The starting design was a helical minibinder of 76 residues, set against a DUF4286 domain-containing protein from Porphyromonas. Its second and third helices lay across the target's strands, with the loop between them reaching a target helix.

Target: MDKYIYNITFHVSKAVSKEVLEYIKTSLIPIWNGYSHWDTPRLMRVHTPQEDVEAFALQYEVKSIDRLSEFNEHTDKALLLLLDAYPQKVMPFSVLMQEEVWDA

Starting binder: MSERERIEERLFELLREYAREKGRDVSDEDLRLFAVNMRQIGYGDPDNPDKLFEMFDTALSLYGSLSAAMRHSAIR

The two are predicted to dock like this:
């Protein structure tokens, strides 16, 4: 059984990072939780050496690779609203990961 | 060549021309990786490249270079 994790990391200018983090918590995650291609959100601060940038990783457990592919083919409205509200201050990057199982 | 790969190649070509017009010294390898990443988040419409160009400019604004942006974006 393959478990896939979708990770999107928001790289944000420190000038707006508190506002962007609040938007992610109160607006983006509630909307994205309603999508059918994923569930089980985790939100983490990524410690980075870049002095003027903060990074926040949002991870979801993927339920449908096909529906995730459709999501990636179009610009998501909730994401677009965030990026347009903070022009040149927010850069999202994503990666699809597959959980590896081991006997510890 | 798959549809995804054709789109990514088109995005790369758009980014390379944009970088040249703006006088940015950026490697083809970094531009290709950036194109792949932008397609993966839904900014890969070659018929509406303004958002792609905005994200390219954002990467430079945050990190000073595309190679620096790509290094930091790949870290978990």
């Amino acid at each position: 059984m393959d478990k896939y994790i979708y990770n999107i990391t928001f790289h944000v200018s420190k000038a707006v990072s508190k506002e962007v983090l609040e938007y992610i918590k109160t607006s983006l995650i509630p909307i994205w939780n309603g999508y059918s291609h994923w569930d089980t959100p985790r939100l983490m601060r990524v410690h980075t050496p870049q002095e003027d940038v903060e990074a926040f990783a949002l991870q979801y457990e993927v339920k449908s690779i096909d529906r995730l592919s459709e999501f990636n083919e179009h610009t998501d409205k909730a994401l677009l609203l965030l990026l347009d509200a903070y022009p040149q201050k927010v850069m999202p990057f994503s990666v699809l990961m597959q959980e590896e199982v081991w006997d510890a | 060549m798959s549809e995804r790969e054709r789109i990514e190649e088109r995005l790369f070509e758009l980014l390379r021309e944009y970088a040249r017009e703006k006088g940015r010294d950026v490697s083809d390898e970094d531009l290709r990786l950036f194109a792949v990443n932008m397609r993966q988040i839904g900014y890969g419409d070659p018929d509406n490249p303004d958002k792609l160009f905005e994200m390219f400019d954002t990467a430079l604004s945050l990190y000073g270079s595309l190679s620096a942006a790509m290094r930091h974006s790949a870290i978990r």

Binder F34, N37, M38 and M70 gathered around target F93, while binder M55, T58, A59 and Y63 covered target M91. All structures here were modelled, and every effect on binding came from a computed interface score rather than an experiment. Each trial was compared with the parent, meaning the best design up to that point.

Trial 1 was K51R+L62W. Binder K51 had formed a salt bridge with target D84 and touched L80, while L62 lay against target H11, S13, V53 and K89. Predicted binding was about the same, so the parent stayed. Arginine kept the salt bridge, and tryptophan added target V12 and M91 to leucine's contacts. Both mutations preserved the chemistry of their sites, which may explain the tie.

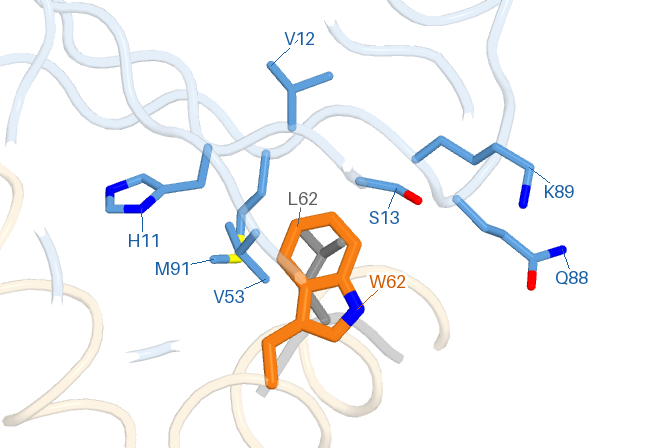
L62W near target H11, S13, V53 and M91, with the old side chain in gray, the new one in orange and the target's residues in blue. In every panel, a dashed line is a polar contact in that particular model; a bond that most other predictions lack is treated as absent in the text.

Trial 2 combined Q40R+Y43R. Binder Q40 had only grazed target Y6, N72 and S94, and Y43 had rested on target T75 and L83. The calculation favored the pair, and it became the parent. R40 hydrogen-bonded to the backbone of target S94, while R43 kept L83 and gained a salt bridge with D84. Binder N37 also picked up backbone hydrogen bonds at target P92 and S94. Long, positive side chains seemed to suit this polar rim, though neither mutation could be credited alone.

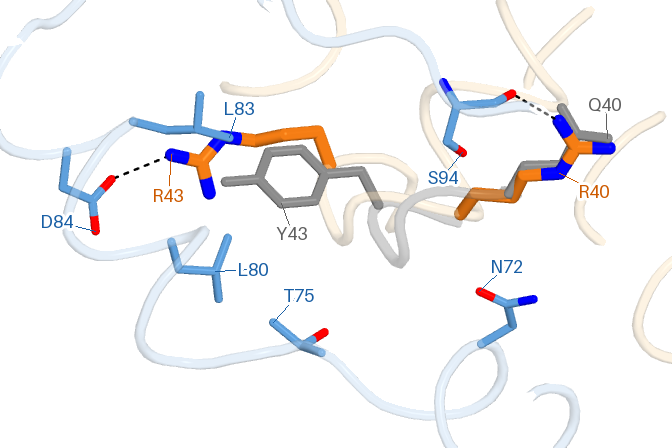
Q40R+Y43R among target N72, T75, L83, D84 and S94.

Trial 3 introduced L62K, where the leucine had contacted target H11, S13 and V53. Predicted binding was far weaker, and no reliable complex emerged. Lysine probably paid heavily for putting a charge into a sheltered site near target V53.

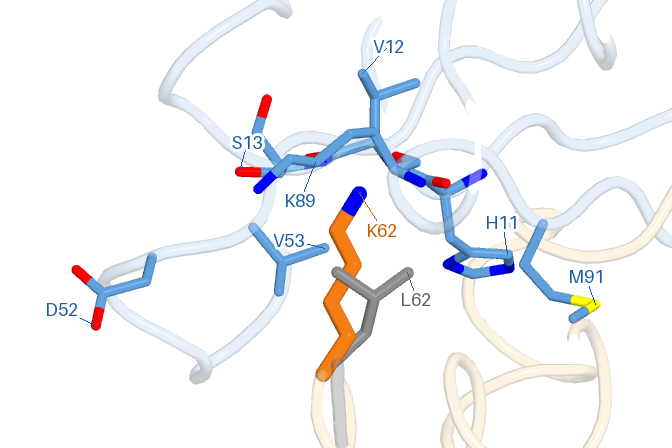
L62K overlaid on the parent's pose, beside target H11, S13 and V53.

In trial 4, L62K+I75L changed that same leucine along with binder I75, which had leaned on target F93. The variant was far inferior by the score, with no dependable placement. L62K had done as much by itself, so this said little about I75L.

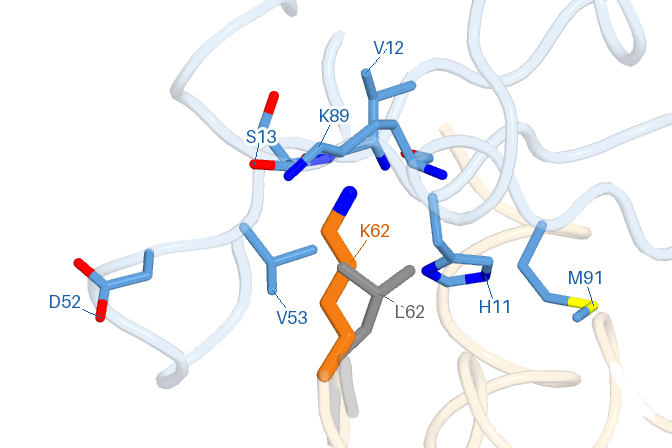
L62K placed in the parent's pose, with target H11, S13, V53 and M91.

Trial 5, T58V+I75F, replaced a threonine lying on target Q88 and M91 and the isoleucine on target F93. The calculation strongly disfavored it and could not settle on a binding mode. Loss of the hydroxyl or the bulk of the new ring could have been responsible.

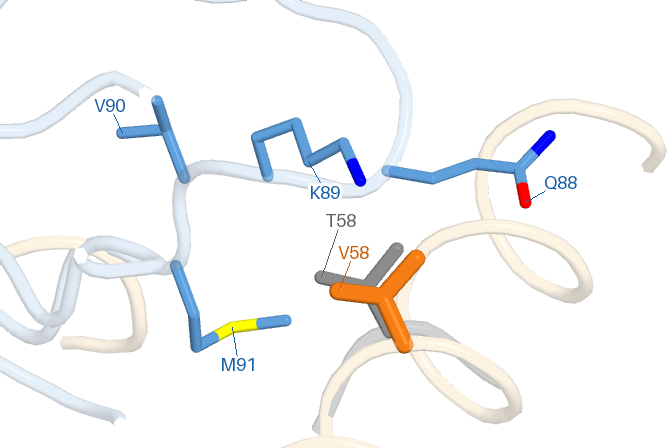
T58V superimposed on the parent's pose, next to target Q88 and M91.

For trial 6, I41N altered a residue nestled against target L79 and P92. It was predicted to diminish binding. The asparagine instead touched target F93 and hydrogen-bonded to S94, while binder N37 lost its backbone hydrogen bonds and R43 its salt bridge. The new polar contacts apparently did not repay the loss of a hydrophobic anchor.

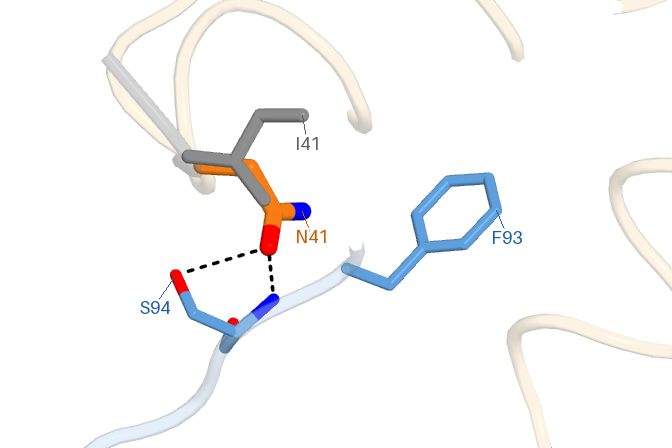
I41N near target F93 and S94, with the old binder laid onto the new pose.

Trial 7 made R40A+L62V, changing the arginine bonded to the backbone of target S94 and the leucine on target H11, S13 and V53. Predicted binding became much weaker, and the pose was uncertain. Alanine cannot supply that side-chain hydrogen bond and valine has less reach than leucine, so either could have mattered.

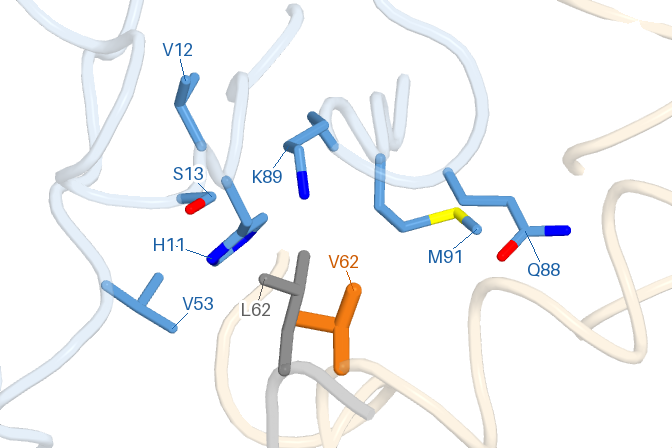
L62V with target H11, S13, V53 and M91.

Trial 8 tested E54L+T58Y. Both old residues had touched target Q88, and T58 also met target M91. The pair was heavily disfavored by the calculation, which gave no trustworthy complex. Tyrosine may have crowded the site, but there were no contacts to confirm it.

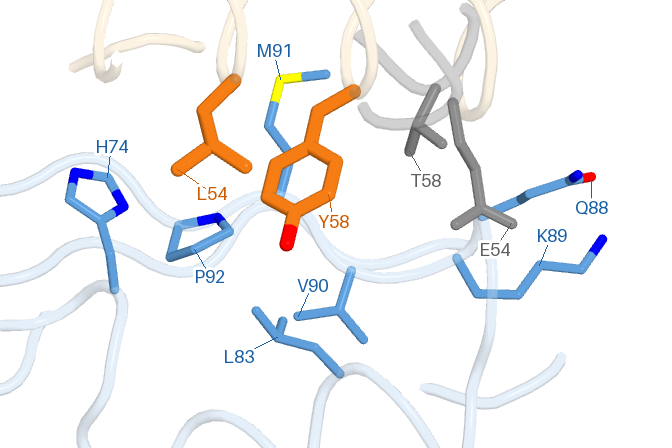
E54L+T58Y around target L83, Q88, M91 and P92.

Trial 9, Y63F, removed the hydroxyl from a tyrosine that had hydrogen-bonded to target H11 and contacted Q50 and V53. Predicted binding was stronger, and the mutation was carried forward. The ring now sat on target H11 and M91, and binder I75 reached target V95 and M97. Freed of its polar tip, the ring presumably settled better on the nonpolar surface, outweighing the lost hydrogen bond.

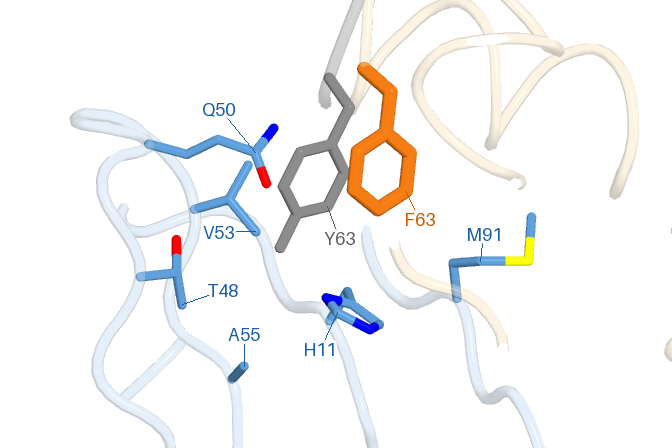
Y63F beside target H11, Q50, V53 and M91.

Trial 10 applied L62K to this new parent, in which the leucine touched target S13, V53, K89, V90 and M91. It came out far inferior by the score, again without a credible pose. The largely nonpolar surroundings likely still left no place for a charge.

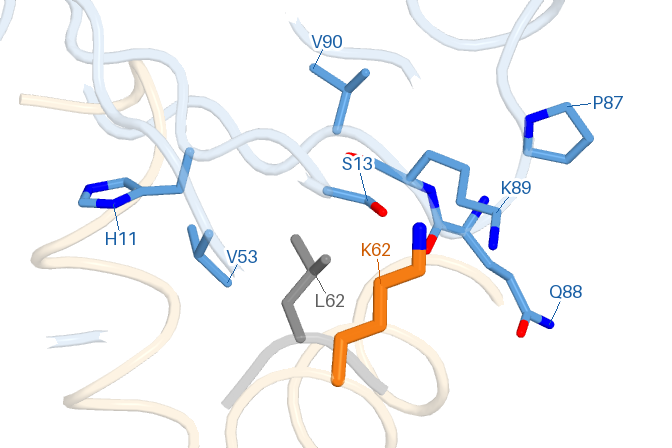
L62K laid onto the parent's pose, among target S13, V53, K89 and V90.

In trial 11, I41W replaced the isoleucine resting on target P92. This was predicted to diminish binding sharply, and the binder could not be placed with confidence. Together with I41N, it suggested a site that needed hydrophobic character but had limited room.

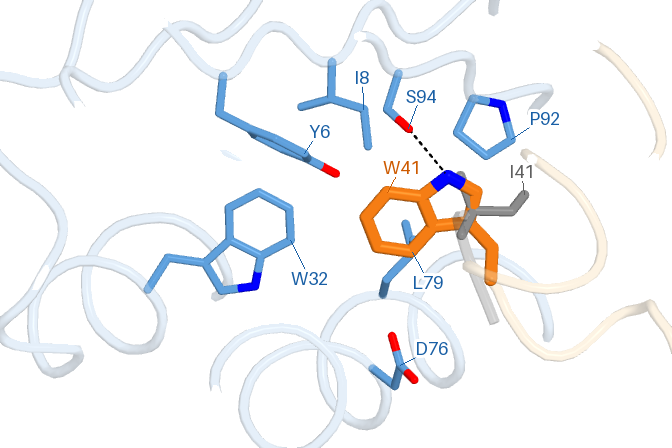
I41W amid target Y6, I8, L79 and P92.

Trial 12 paired V36A+I75L. Binder V36 had no consistent target contact, and I75 lay on target V95 and M97. The variant was superior by the score and became the parent. A36 stayed off the target, and L75 only brushed target F93 and S94. Elsewhere, binder R40 gained a hydrogen bond to the side chain of target S94, and L62 a backbone hydrogen bond with target Q50. The mutated residues' own contacts did not explain the gain, which may have come from a small repositioning.

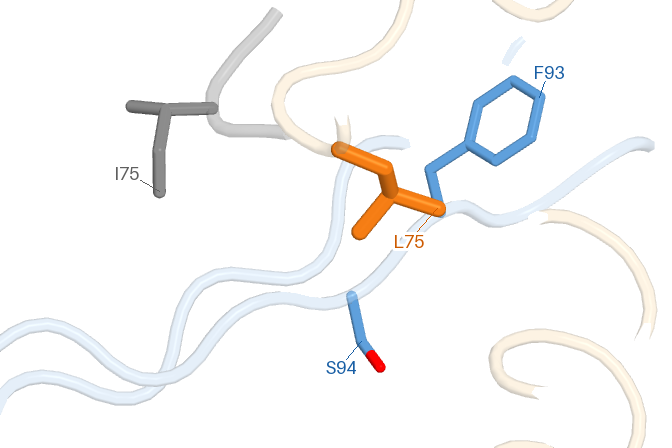
I75L near target F93 and S94, with the old binder overlaid on the new pose.

Trial 13 was L62A, at a leucine that now combined its contacts on target S13, V53 and K89 through M91 with the bond to Q50. The calculation disfavored it by a wide margin. Alanine hardly reached even target Q88, while binder F63 left target Q50 and F93 for V12, V53 and K89. The ring seemed to slide toward the vacancy, implying that position 62 needed bulk as well as nonpolar character.

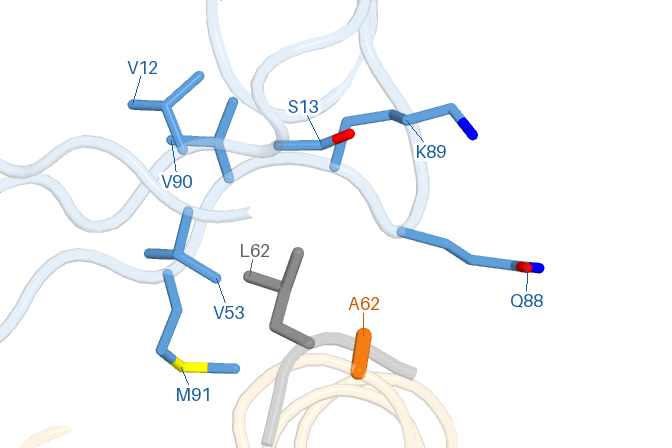
L62A with target S13, V53, Q88, K89 and M91.

Trial 14, D57L+L62K, changed that leucine plus an aspartate that just skimmed target Q88. Predicted binding was far weaker, with no convincing pose. The lysine was the likely cause given its earlier results, leaving the effect of D57L unknown.

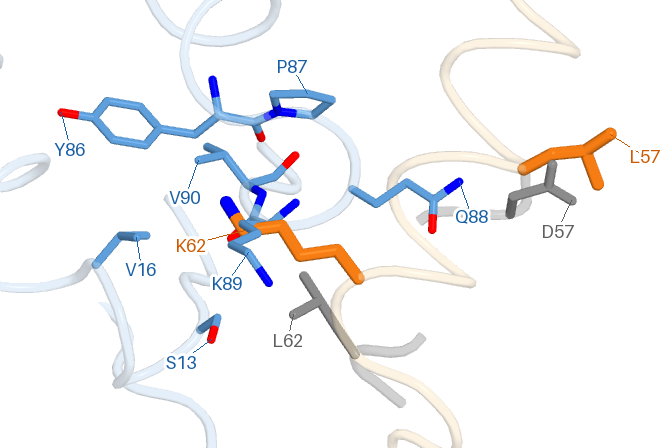
D57L+L62K set onto the parent's pose, near target S13, Q88, K89 and V90.

Trial 15 brought in I41L+K51E. Binder I41 had contacted target L79 and P92, and K51 had paired with target D84. The result was much inferior by the score. L41 kept only P92, and E51 lost the salt bridge, merely grazing target L80. An acid near D84 was a plausible culprit, although the altered shape at 41 may have contributed.

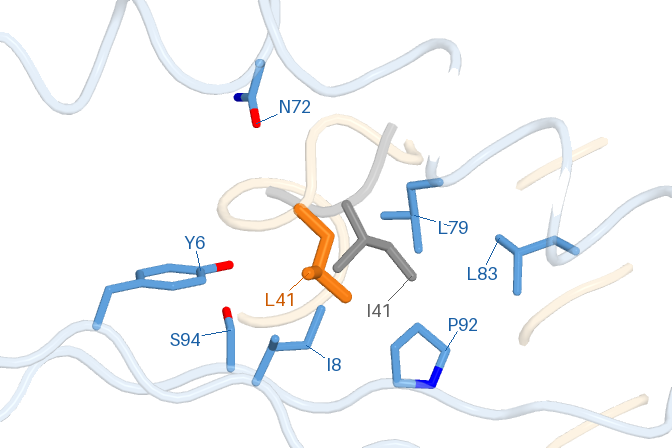
I41L among target I8, L79, L83 and P92.

Trial 16 was N37L+R39Y. Binder N37 had hydrogen-bonded to the backbone of target P92 and S94 while touching F93, and R39 had scarcely met target N72. The pair was predicted to diminish binding. L37 retained only F93, and binder R40 lost its bond to the S94 side chain, although Y39 gained packing and a backbone hydrogen bond with target H74. Leucine's side chain cannot satisfy exposed backbone groups, which probably cost more than the tyrosine added.

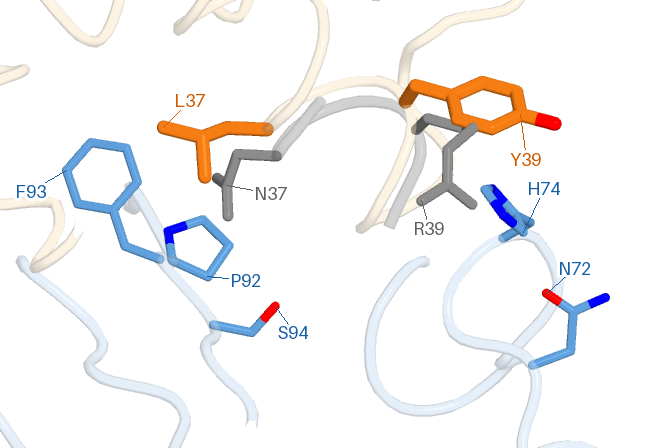
N37L+R39Y with target N72, H74, P92, F93 and S94.

In trial 17, F63L replaced the ring spanning target H11, Q50, M91 and F93. The calculation strongly disfavored it. Leucine touched target H11 and V53 and took over from binder L62 the backbone hydrogen bond with Q50, but missed M91 and F93. A broad, flat ring appeared necessary to cover this patch.

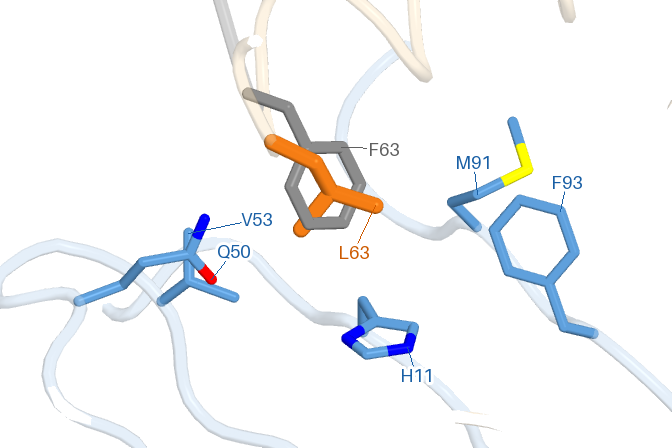
F63L beside target H11, Q50, V53, M91 and F93.

Trial 18, K51A+F63Y, changed the same ring and the lysine paired with target D84. Predicted binding was much weaker. A51 made no lasting contact, while Y63 regained its hydrogen bond to target H11 but gave up M91 and F93. The drop fitted the earlier preference for phenylalanine, and the missing salt bridge likely added to it.

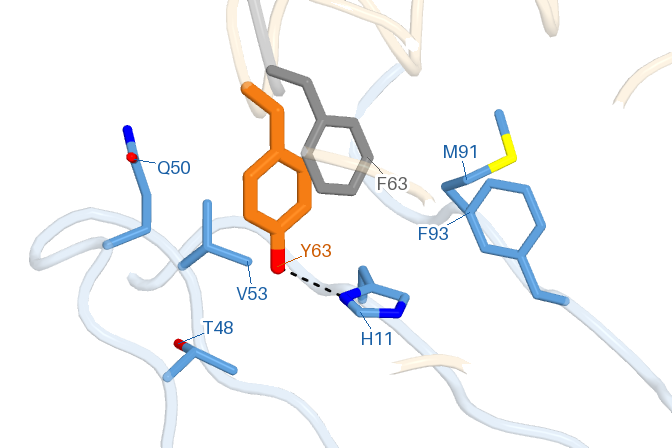
F63Y with target H11, Q50, V53, M91 and F93.

The best design overall was the one from trial 12, carrying V36A+Q40R+Y43R+Y63F+I75L. Its modelled interface was confident, and its predicted binding was far stronger than that of the start.

Final binder: MSERERIEERLFELLREYAREKGRDVSDEDLRLFAANMRRIGRGDPDNPDKLFEMFDTALSLFGSLSAAMRHSALR

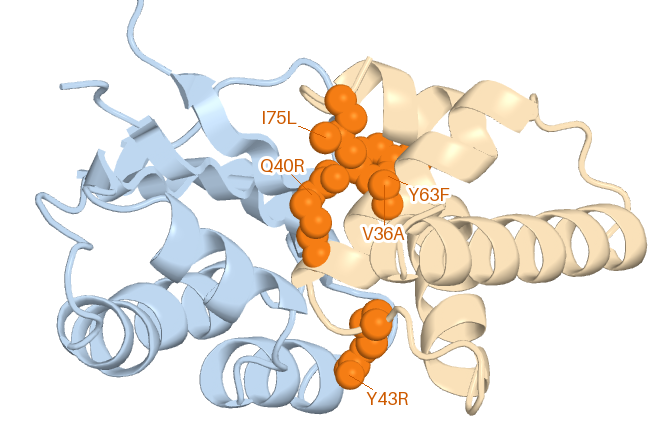
The whole final complex, with the target in pale blue, the binder in pale orange and the side chains that differ from the start as orange spheres.

The predictions favored a hydrophobic center on the target's strands. Binder position 62 needed a sizeable nonpolar side chain, such as leucine, against target V53, V90 and M91. Position 63 did best with phenylalanine across target H11, M91 and F93, and position 41 with isoleucine against target L79 and P92. Around that center, the best model used binder N37 and R40 to hydrogen-bond along target P92 and S94, and positive charges at binder 43 and 51 to meet target D84, though the evidence for these came mainly from paired mutations.

The clearest things to avoid, by the calculation, were lysine or alanine at binder 62, leucine or tyrosine at 63, and asparagine or tryptophan at 41. Removing the positive charge at 51 or replacing T58 also looked risky, but neither was tested alone.